# Reading a helical binder against molybdopterin synthase sulfur carrier subunit

Our target is the molybdopterin synthase sulfur carrier subunit from an unclassified Phenylobacterium.

Target sequence: MTTTACAPPRPAGLPSAALHVLFFGKVADQFGRSLHLVIPPQGCPLSAVKSALADLVDGGAQALSASGVRAAVAQELVLDDTAWVRPGQEVAFFSAFSGG

Starting binder, our first template: QNLNEYIKRFSPEKQAELRKLKEELERLAIELGPSKMMELGKEIKRRVEAVADRLGLSPDDKRMLIIYFYKPIFAVIDAMQ

The predicted pose of the binder on its target:
């Protein structure tokens, strides 16, 4: 892996290379409502974001790969993980079923 | 954390407009079906933006509404499968 870049949020505040990630429905059971992820300044593919998120919690990979989980990057629906994501953008993951 | 709770922040008239939009997009999801998910996603964004602009909503509310609308509308798609 040439990028080690996506990292958990730090308590001291938002770094300039942060991505805001929102979760809706059942995926929120694993990740909470939102978090911030440090990503490379040049951006990264959504697959790298998902990989980093999968490493943050037990069951994260399964939650993100579950049937019906979809994503939007900067409010635009994406259907595949090659979509490029840049610092300062917002990524939302959503599933139809609420975990409550 | 969901669309129904988020719209309560707006006036009753604006809430009614947003609920009407939700119903219209649910019908569109049934019409388009799972084979046209990207077309549906683009229409969700486009129509939510237009209604938000007509209602004079803030840029932050517009952004959040686009995101909040995706889940319930794609729930219709998932129920068809």
């Amino acid at each position: 892996m040439t990028t080690t870049a996506c990292a958990p949020p730090r308590p001291a505040g938002l770094p300039s290379a942060a991505l805001h990630v929102l979760f809706f429905g059942k995926v929120a059971d694993q990740f909470g409502r939102s978090l911030h992820l440090v990503i490379p300044p040049q951006g990264c593919p959504l697959s790298a974001v998902k990989s980093a998120l999968a490493d943050l919690v037990d069951g994260g990979a399964q939650a993100l790969s579950a049937s019906g989980v979809r994503a939007a990057v900067a409010q635009e629906l994406v259907l595949d993980d090659t979509a490029w994501v840049r610092p300062g953008q917002e990524v939302a993951f959503f599933s139809a079923f609420s975990g409550g | 954390q969901n669309l129904n709770e988020y719209i309560k922040r707006f006036s009753p008239e604006k809430q009614a407009e947003l609920r009407k939009l939700k119903e219209e997009l649910e019908r569109l999801a049934i019409e388009l079906g799972p084979s046209k998910m990207m077309e549906l996603g683009k229409e969700i964004k486009r129509r939510v933006e237009a209604v938000a602009d007509r209602l004079g909503l803030s840029p932050d509310d517009k952004r959040m509404l686009i995101i909040y609308f995706y889940k319930p509308i794609f729930a219709v798609i998932d129920a068809m499968q």

Everything said here about structure and binding comes from computation; nothing has been measured.

## Helix 4 across Phe24 and Phe94

The first round carries two swaps on the binder's helix 4: asparagine in place of Ile67 and glutamine in place of Phe74. In the template, Ile67 rests against the target's Phe24, Gln75 and Ala92, while Phe74 covers Arg70, Leu77 and Phe94. What happens to predicted binding with this pair is that it goes down, and by a lot. The template stays. The model no longer places the binder with confidence, so there are no new contacts to read. A likely reason is that two greasy side chains become polar where the target offers greasy surface, though the pair can't tell us which swap costs more.

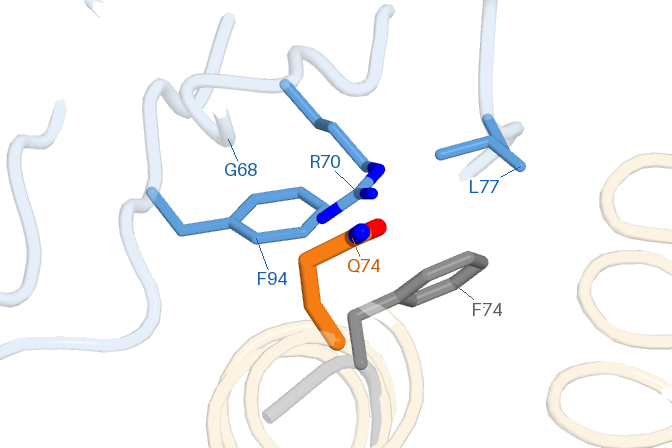
Glutamine in place of Phe74, laid onto the earlier design's pose, with the old side chain gray, the new one orange and target residues Gly68, Arg70, Leu77 and Phe94 blue. The close-ups each come from a single predicted structure, whose polar contacts are dashed; the text follows the consensus of the predictions, so the two can differ.

Next, asparagine in place of Met37 on helix 3, together with tyrosine in place of Arg63 on helix 4. Met37 makes only slight contact with the target's Arg70 and Leu77. Arg63 lies against Gln75 and forms a salt bridge with Glu90. Honestly, the double mutant looks like a large step backward in the predictions, so the template is unchanged. Again the placement is too uncertain to give contacts. Tyrosine carries no positive charge to pair with Glu90, which may be part of the trouble, but the asparagine could contribute too.

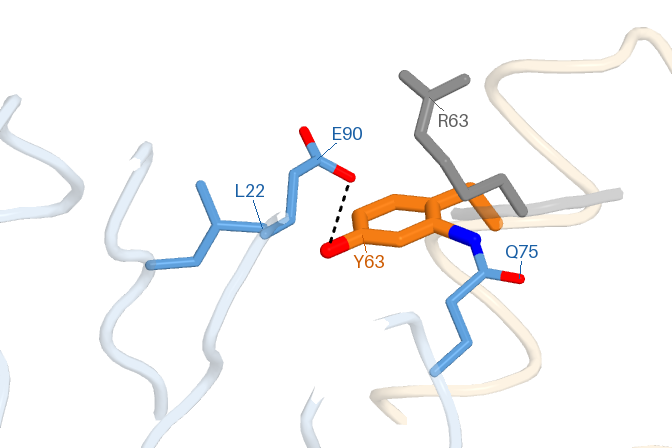
Tyrosine in place of Arg63, shown with target residues Leu22, Gln75 and Glu90.

Tyrosine in place of Arg63 returns in the third round, now with glutamine in place of Tyr68. Arg63 still has its salt bridge to Glu90 and its contact with Gln75; Tyr68, further along helix 4, sits on the target's Phe24. With both swaps in place, the binder is expected to underperform the template by a wide margin, and neither goes forward. No trustworthy pose comes back. The lost charge at 63 and the lost aromatic ring beside Phe24 are both plausible causes, and this round doesn't separate them.

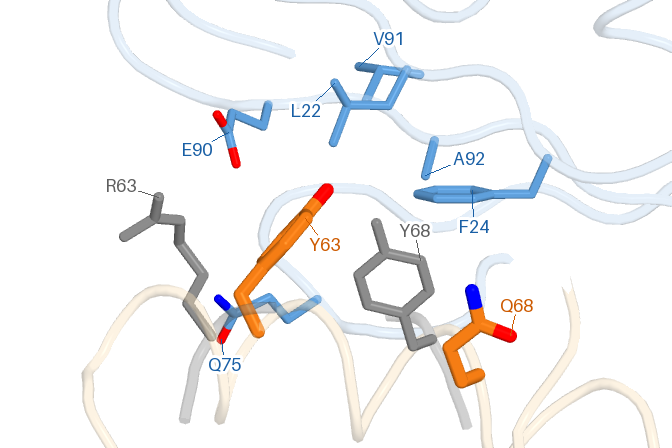
Tyrosine in place of Arg63 and glutamine in place of Tyr68, shown with target residues Leu22, Phe24, Gln75, Glu90, Val91 and Ala92.

## Helix 3 by Leu77, and the helix 4 surface beside it

Now a small swap: alanine in place of Gly41, on helix 3. The glycine only grazes the target's Leu77. The effect on predicted binding is negative, so Gly41 stays. Ala41 does rest more fully on Leu77, and the binder's Gln1 picks up Phe24, but Tyr70 loses its side-chain hydrogen bond to the backbone of Leu77. Perhaps even one added methyl group is enough to disturb a close fit here.

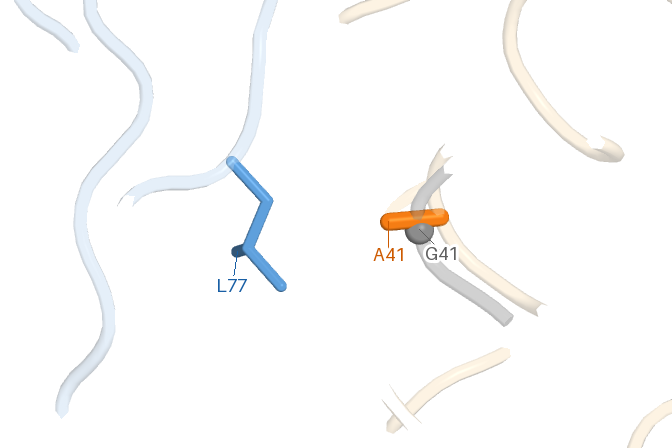
Alanine in place of Gly41, shown with target residue Leu77.

This round revisits Ile67 on helix 4, with lysine as the single swap. Ile67 is the residue lying against Phe24, Gln75 and Ala92 of the target. Predicted binding to the target after the swap: heavily reduced, and the template keeps its isoleucine. The model finds no placement it trusts. Because the lysine comes alone, the loss belongs to it, and the simplest inference is that a charged side chain is a poor match for a largely greasy patch.

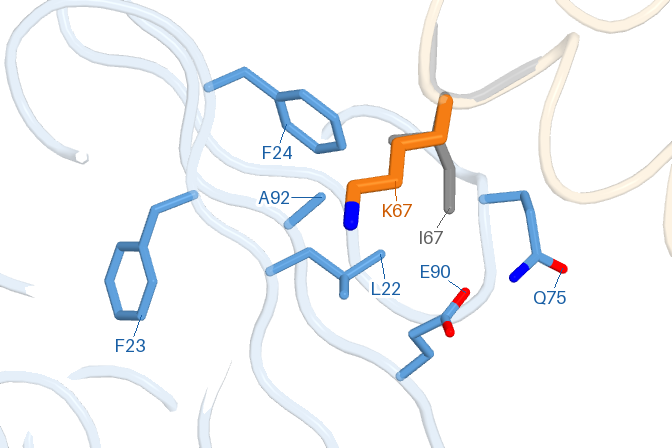
Lysine in place of Ile67, laid onto the earlier design's pose, with target residues Leu22, Phe23, Phe24, Gln75, Glu90 and Ala92.

Two swaps come next: lysine in place of Met38 on helix 3, and glutamate in place of Lys71 on helix 4. Met38 touches the target's Leu77 and Leu79. Lys71 lies along Phe24, Gly25 and Ser95. Taken together, the swaps are predicted to be binding-neutral, and the template is kept. Lys38 holds on to Leu79 but lets go of Leu77, while Glu71 touches Phe24 and Phe94. Elsewhere Met37 gains contact with Arg70, and Ile67 with Leu22. Those small gains may offset the loss at Leu77, but the pair could also hide one good swap and one bad one.

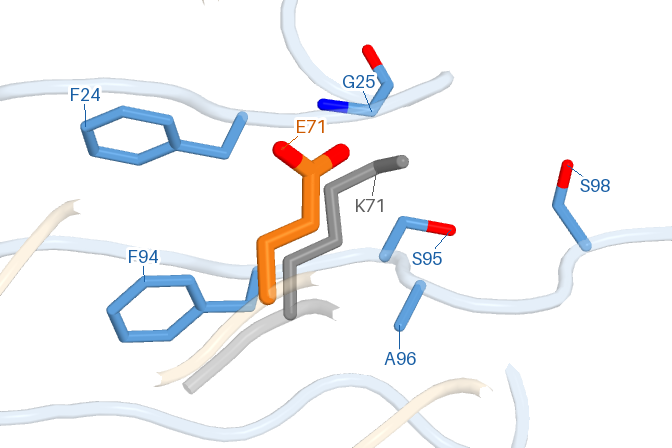
Glutamate in place of Lys71, shown with target residues Phe24, Gly25, Phe94, Ser95, Ala96 and Ser98.

Position 38 comes up again, this time with isoleucine in place of Met38 and leucine in place of Ile7. Ile7, on helix 1, has no steady contact with the target; Met38 still spans Leu77 and Leu79. What happens to predicted binding with this pair is that it goes down, and neither swap is kept. Ile38 reaches Leu79 only, and Ala75 loses its contact with Ala96. Isoleucine is just as greasy as methionine but shorter and branched, so shape may matter here, with the caveat that Leu7 came along.

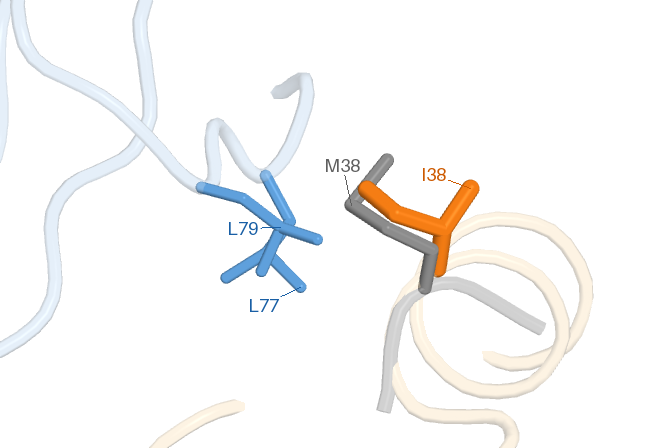
Isoleucine in place of Met38, shown with target residues Leu77 and Leu79.

The next swap is glycine in place of Ala75, near the end of helix 4, where the alanine's methyl group meets the target's Ala96. Honestly, the glycine mutant looks like a wash in the predictions, and the alanine stays in the template. Gly75 only skims Ala96, and Met64 drops its contact with Leu22. One methyl group is a small thing to lose, which may be why little changes.

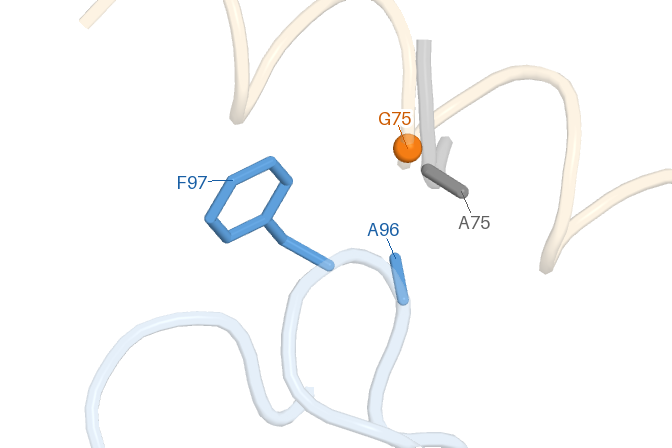
Glycine in place of Ala75, shown with target residues Ala96 and Phe97.

## Position 71 by Ser95, and the loop from Gln75 to Leu79

This round pairs alanine in place of Glu23 on helix 2 with glutamine in place of Lys71 on helix 4. Glu23 has no steady contact with the target. Lys71 lies against Phe24, Gly25 and Ser95. With both in place, the binder is predicted to outbind the template, so both swaps are carried forward. Gln71 now touches Phe94, and its side chain hydrogen bonds to the backbone of Ser95. That bond is a reasonable explanation, since glutamine is polar without carrying a charge, but Ala23 arrives at the same time and its share is unknown.

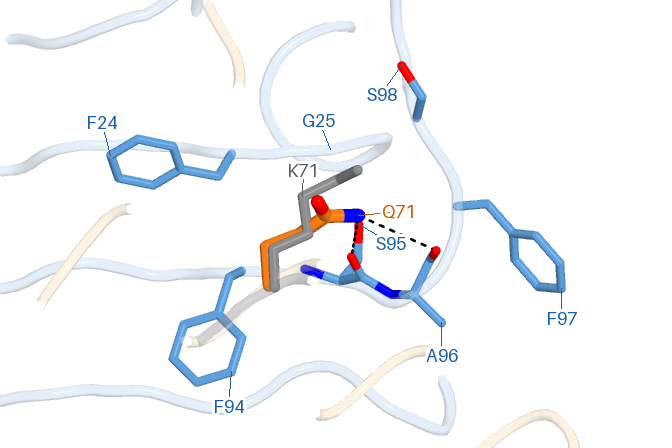
Glutamine in place of Lys71, shown with target residues Phe24, Gly25, Phe94, Ser95, Ala96, Phe97 and Ser98.

On the new template, we have arginine in place of Lys45 on helix 3 and isoleucine in place of Tyr70 on helix 4. Lys45 sits by the target's Gln75 and Glu76. Tyr70 covers Ala72, Leu77 and Phe94, and its side chain hydrogen bonds to the backbone of Gln75. The effect of the pair on predicted binding is strongly negative, and neither is adopted. Arg45 actually does well on paper, with a salt bridge to Glu76 and a hydrogen bond to the backbone of Ala74. Ile70 keeps only Phe94. Isoleucine has no polar group to replace the tyrosine's hydroxyl, so position 70 is the likelier source of the loss.

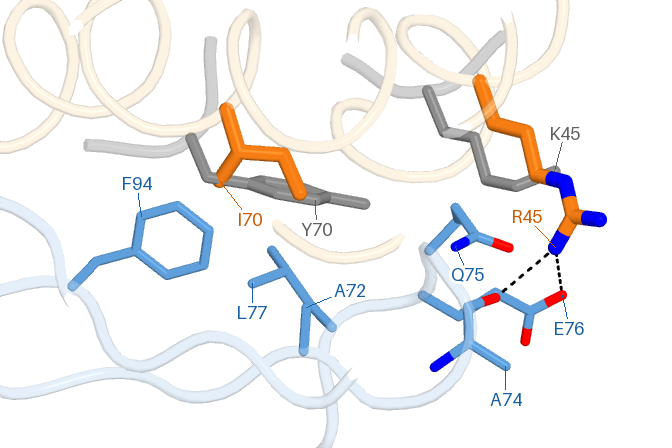
Isoleucine in place of Tyr70 and arginine in place of Lys45, shown with target residues Ala72, Ala74, Gln75, Glu76, Leu77 and Phe94.

Lys45 changes again, now to histidine, alongside valine in place of Phe74. The lysine is beside Gln75 and Glu76, and the phenylalanine spans Arg70 and Leu77. Predicted binding to the target after these swaps: sharply reduced, so the template holds. There is no reliable pose to inspect. Valine is greasy but much smaller than phenylalanine, so lost coverage at 74 is a fair guess; His45 may also play a part.

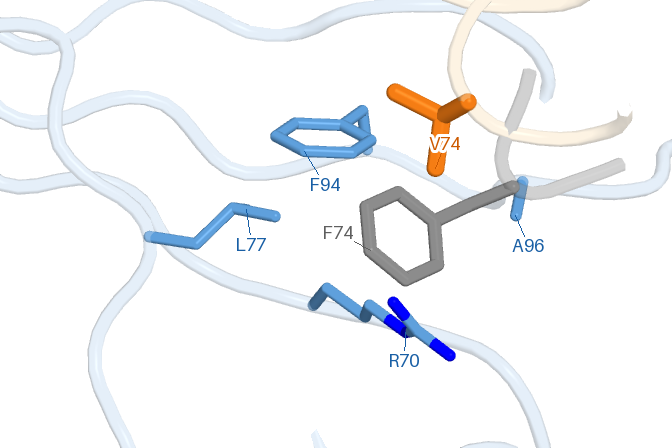
Valine in place of Phe74, shown with target residues Arg70, Leu77, Phe94 and Ala96.

Back to helix 3, for phenylalanine in place of Met38, by itself. The methionine is still in touch with Leu77 and Leu79 of the target. This swap is predicted to be a loss for binding, and methionine remains. Phe38 reaches Leu79 but not Leu77, even as Lys45 gains a salt bridge with Glu76. The ring is bulkier and stiffer than methionine's flexible chain, which may keep it from serving both leucines.

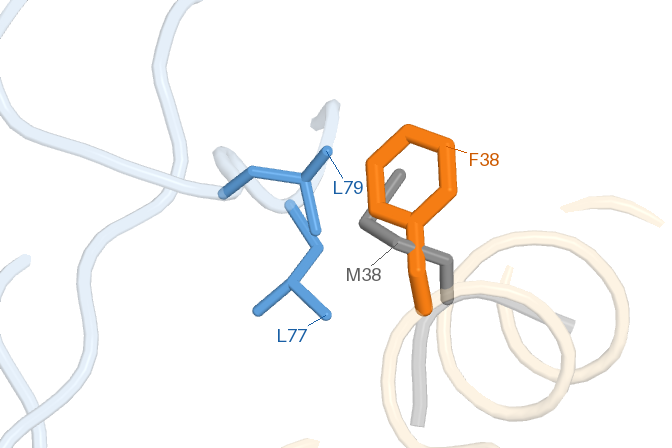
Phenylalanine in place of Met38, shown with target residues Leu77 and Leu79.

Threonine in place of Met38 follows, together with serine in place of Ile66 on helix 4. Met38 has its two leucines, and Ile66 lies against the target's Gln75. What the predictions show with this pair is binding going down, and the template is unchanged. Thr38 has only a faint contact with Leu79, while Ser66 still touches Gln75. A short, partly polar side chain probably covers the leucines poorly, though serine at 66 could share the blame.

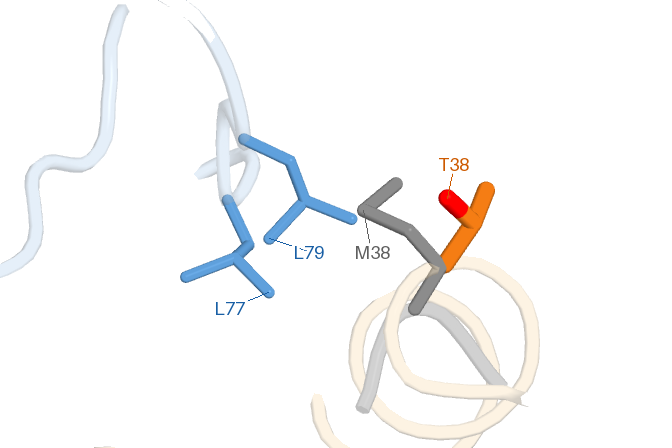
Threonine in place of Met38, shown with target residues Leu77 and Leu79.

## Around Arg70

Asp78, near the end of helix 4, forms a salt bridge with the target's Arg70 and touches Ala96. The swap is asparagine, almost the same shape without the charge. Honestly, the asparagine mutant looks like a big step backward in the predictions, and aspartate stays. Asn78 still hydrogen bonds to Arg70, but the contact with Ala96 is gone. The inference is that a neutral partner doesn't make up for the missing negative charge.

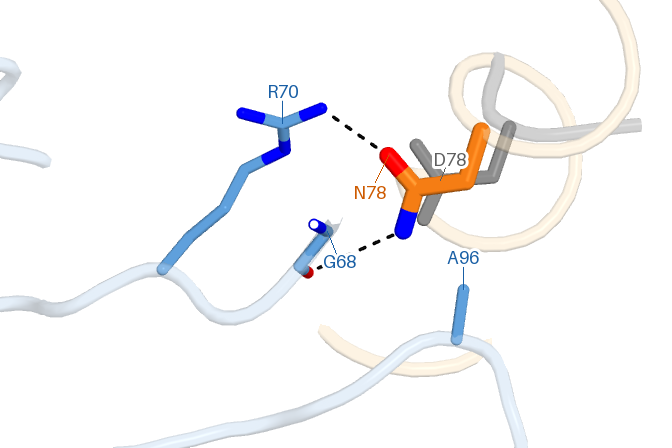
Asparagine in place of Asp78, shown with target residues Gly68, Arg70 and Ala96.

Met37 on helix 3 faces the same arginine. It has only light contact with Arg70 and Leu77, and here glutamine takes its place, alone. With Gln37, the binder is predicted to outbind the template, and the swap is carried forward. The new side chain hydrogen bonds to Arg70. A polar group suits a charged neighbor better than methionine does, which probably accounts for the gain.

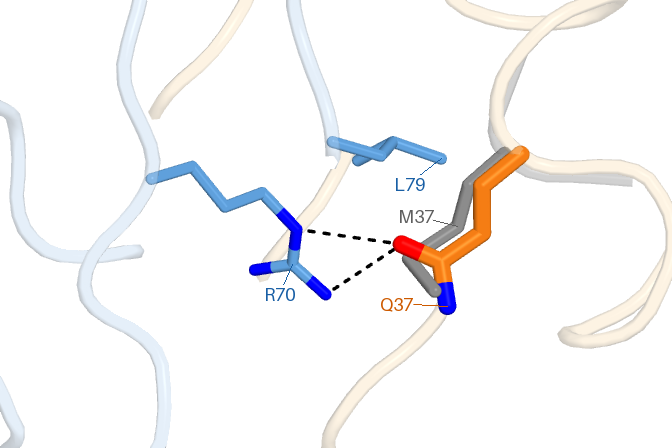
Glutamine in place of Met37, shown with target residues Arg70 and Leu79.

With Gln37 now in the template, position 78 gets a second swap: tyrosine in place of Asp78, whose salt bridge with Arg70 is still there. The effect on predicted binding is strongly negative, so the aspartate remains. Yet Tyr78 touches plenty: Ser67, Gly68, Ala96 and Phe97. Around it, Met64 trades Phe24 for Leu22, Ile67 loses Ala92, and Tyr70 loses its bond to the backbone of Leu77. New contacts apparently don't pay for the lost charge pairing.

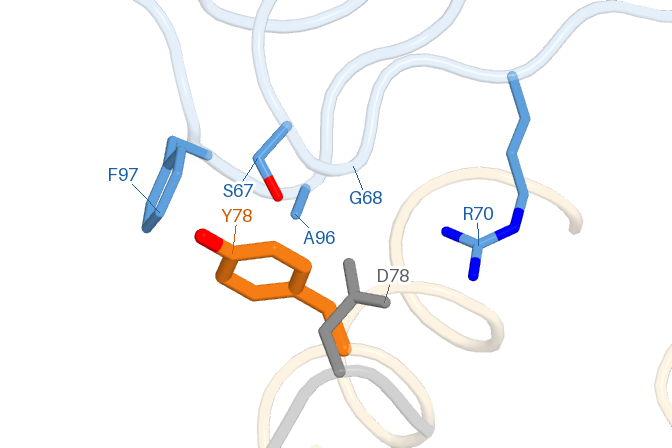
Tyrosine in place of Asp78, shown with target residues Ser67, Gly68, Arg70, Ala96 and Phe97.

## Along helix 4 once more

An earlier pair returns on the current template: arginine in place of Lys45 and isoleucine in place of Tyr70. Lys45 borders Gln75 and Glu76; Tyr70 touches Phe94 and hydrogen bonds through its side chain to the backbone of both Gln75 and Leu77. Predicted binding to the target after the pair: greatly reduced, and the template stands. Arg45 again makes a salt bridge with Glu76 and bonds to the backbone of Ala74, while Ile70 retains Phe94 alone. Losing the tyrosine's hydrogen bonds remains the likeliest reason, but the two swaps have never been separated.

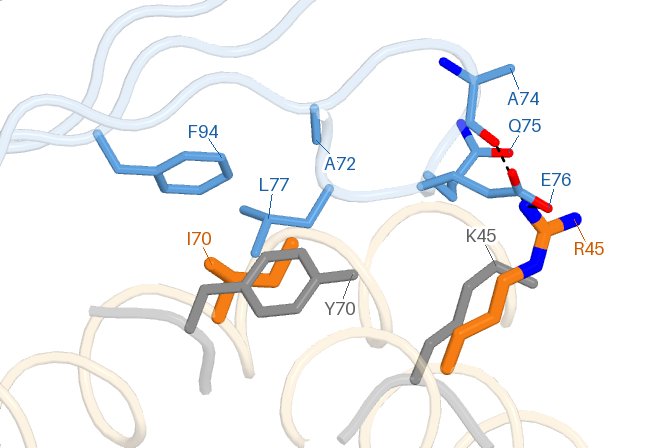
Arginine in place of Lys45 and isoleucine in place of Tyr70, shown with target residues Ala72, Ala74, Gln75, Glu76, Leu77 and Phe94.

Glutamine in place of Ile66 is next, a single swap on helix 4 where the isoleucine rests on the target's Gln75. It is predicted to be a loss for binding, and isoleucine is kept. Gln66 still touches Gln75. Tyr70 gains Ala72 and Asp78 gains Ala96, while Gln71 lets go of Phe94. With contacts moving in both directions, they don't really explain the result.

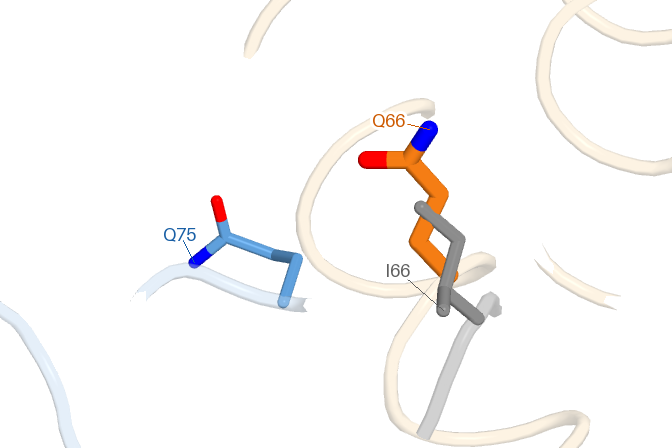
Glutamine in place of Ile66, shown with target residue Gln75.

Then comes tryptophan in place of Gln71. The glutamine touches Phe94, its side chain hydrogen bonds to the backbone of Ser95, and its own backbone bonds to the backbone of Phe97. What happens to predicted binding with tryptophan is that it goes down, and Gln71 stays. Trp71 reaches Phe24, Gly25 and Phe94 and keeps the Ser95 bond, but the backbone bond to Phe97 disappears, as does Ala75's contact with Ala96. The ring's bulk may be disturbing the fit nearby.

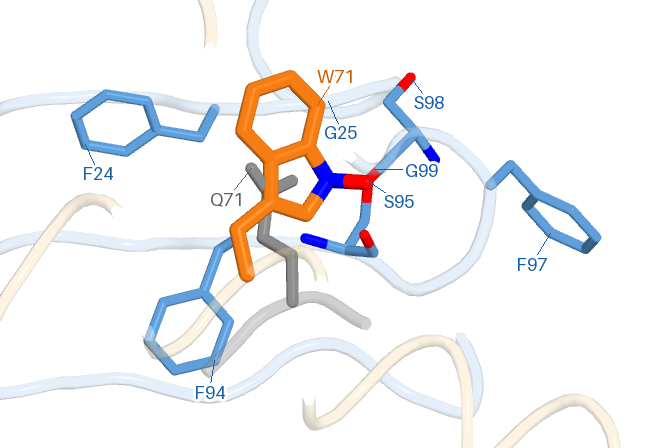
Tryptophan in place of Gln71, shown with target residues Phe24, Gly25, Phe94, Ser95, Phe97, Ser98 and Gly99.

So the best design overall is the template carrying Ala23, Gln37 and Gln71, predicted to bind far better than the starting binder.

Best design: QNLNEYIKRFSPEKQAELRKLKAELERLAIELGPSKQMELGKEIKRRVEAVADRLGLSPDDKRMLIIYFYQPIFAVIDAMQ

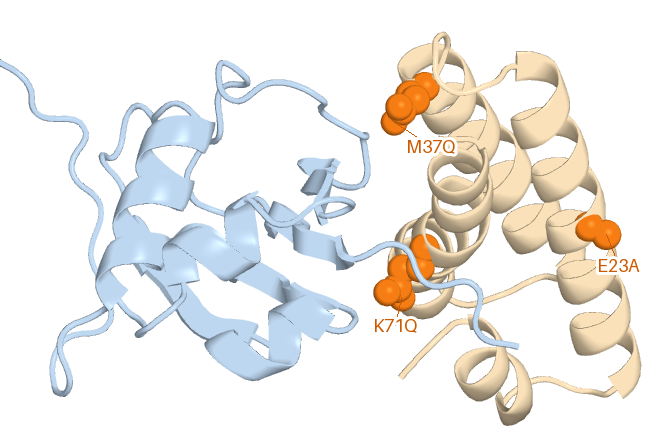
The whole final complex, target pale blue and binder pale orange, with the side chains that differ from the start as orange spheres.

## What this target wants from a binder

The predictions favor a helix 4 that is greasy in the middle and polar or charged at chosen points. Position 67 wants a greasy side chain against Phe24, Gln75 and Ala92: lysine alone does great harm, and asparagine fails in company. Position 74 seems to want a large aromatic over Arg70 and Leu77, though both of its swaps came with partners. Tyrosine at 70 looks valuable for touching Phe94 while bonding to the backbone of the Gln75 to Leu77 loop, with the same caution.

Charge matters at the edges. Position 78 wants a negative charge for Arg70, and neither a neutral look-alike nor a large ring replaces it. Arginine at 63, facing Glu90, is probably worth keeping, though it was never tested alone.

On helix 3, position 37 favors glutamine, which can bond to Arg70. Position 38 favors methionine's long, flexible chain across Leu77 and Leu79; phenylalanine alone is worse, and the other replacements bring no gain in their pairs. Keep glycine at 41.

At 71, glutamine is favored over tryptophan, and its bond to the Ser95 backbone fits the gain seen alongside Ala23. Isoleucine at 66 is also worth holding, even if the contacts don't say why. Above all, avoid counting contacts as if they were binding: tyrosine at 78 and tryptophan at 71 both reach more of the target, and both are predicted to do worse.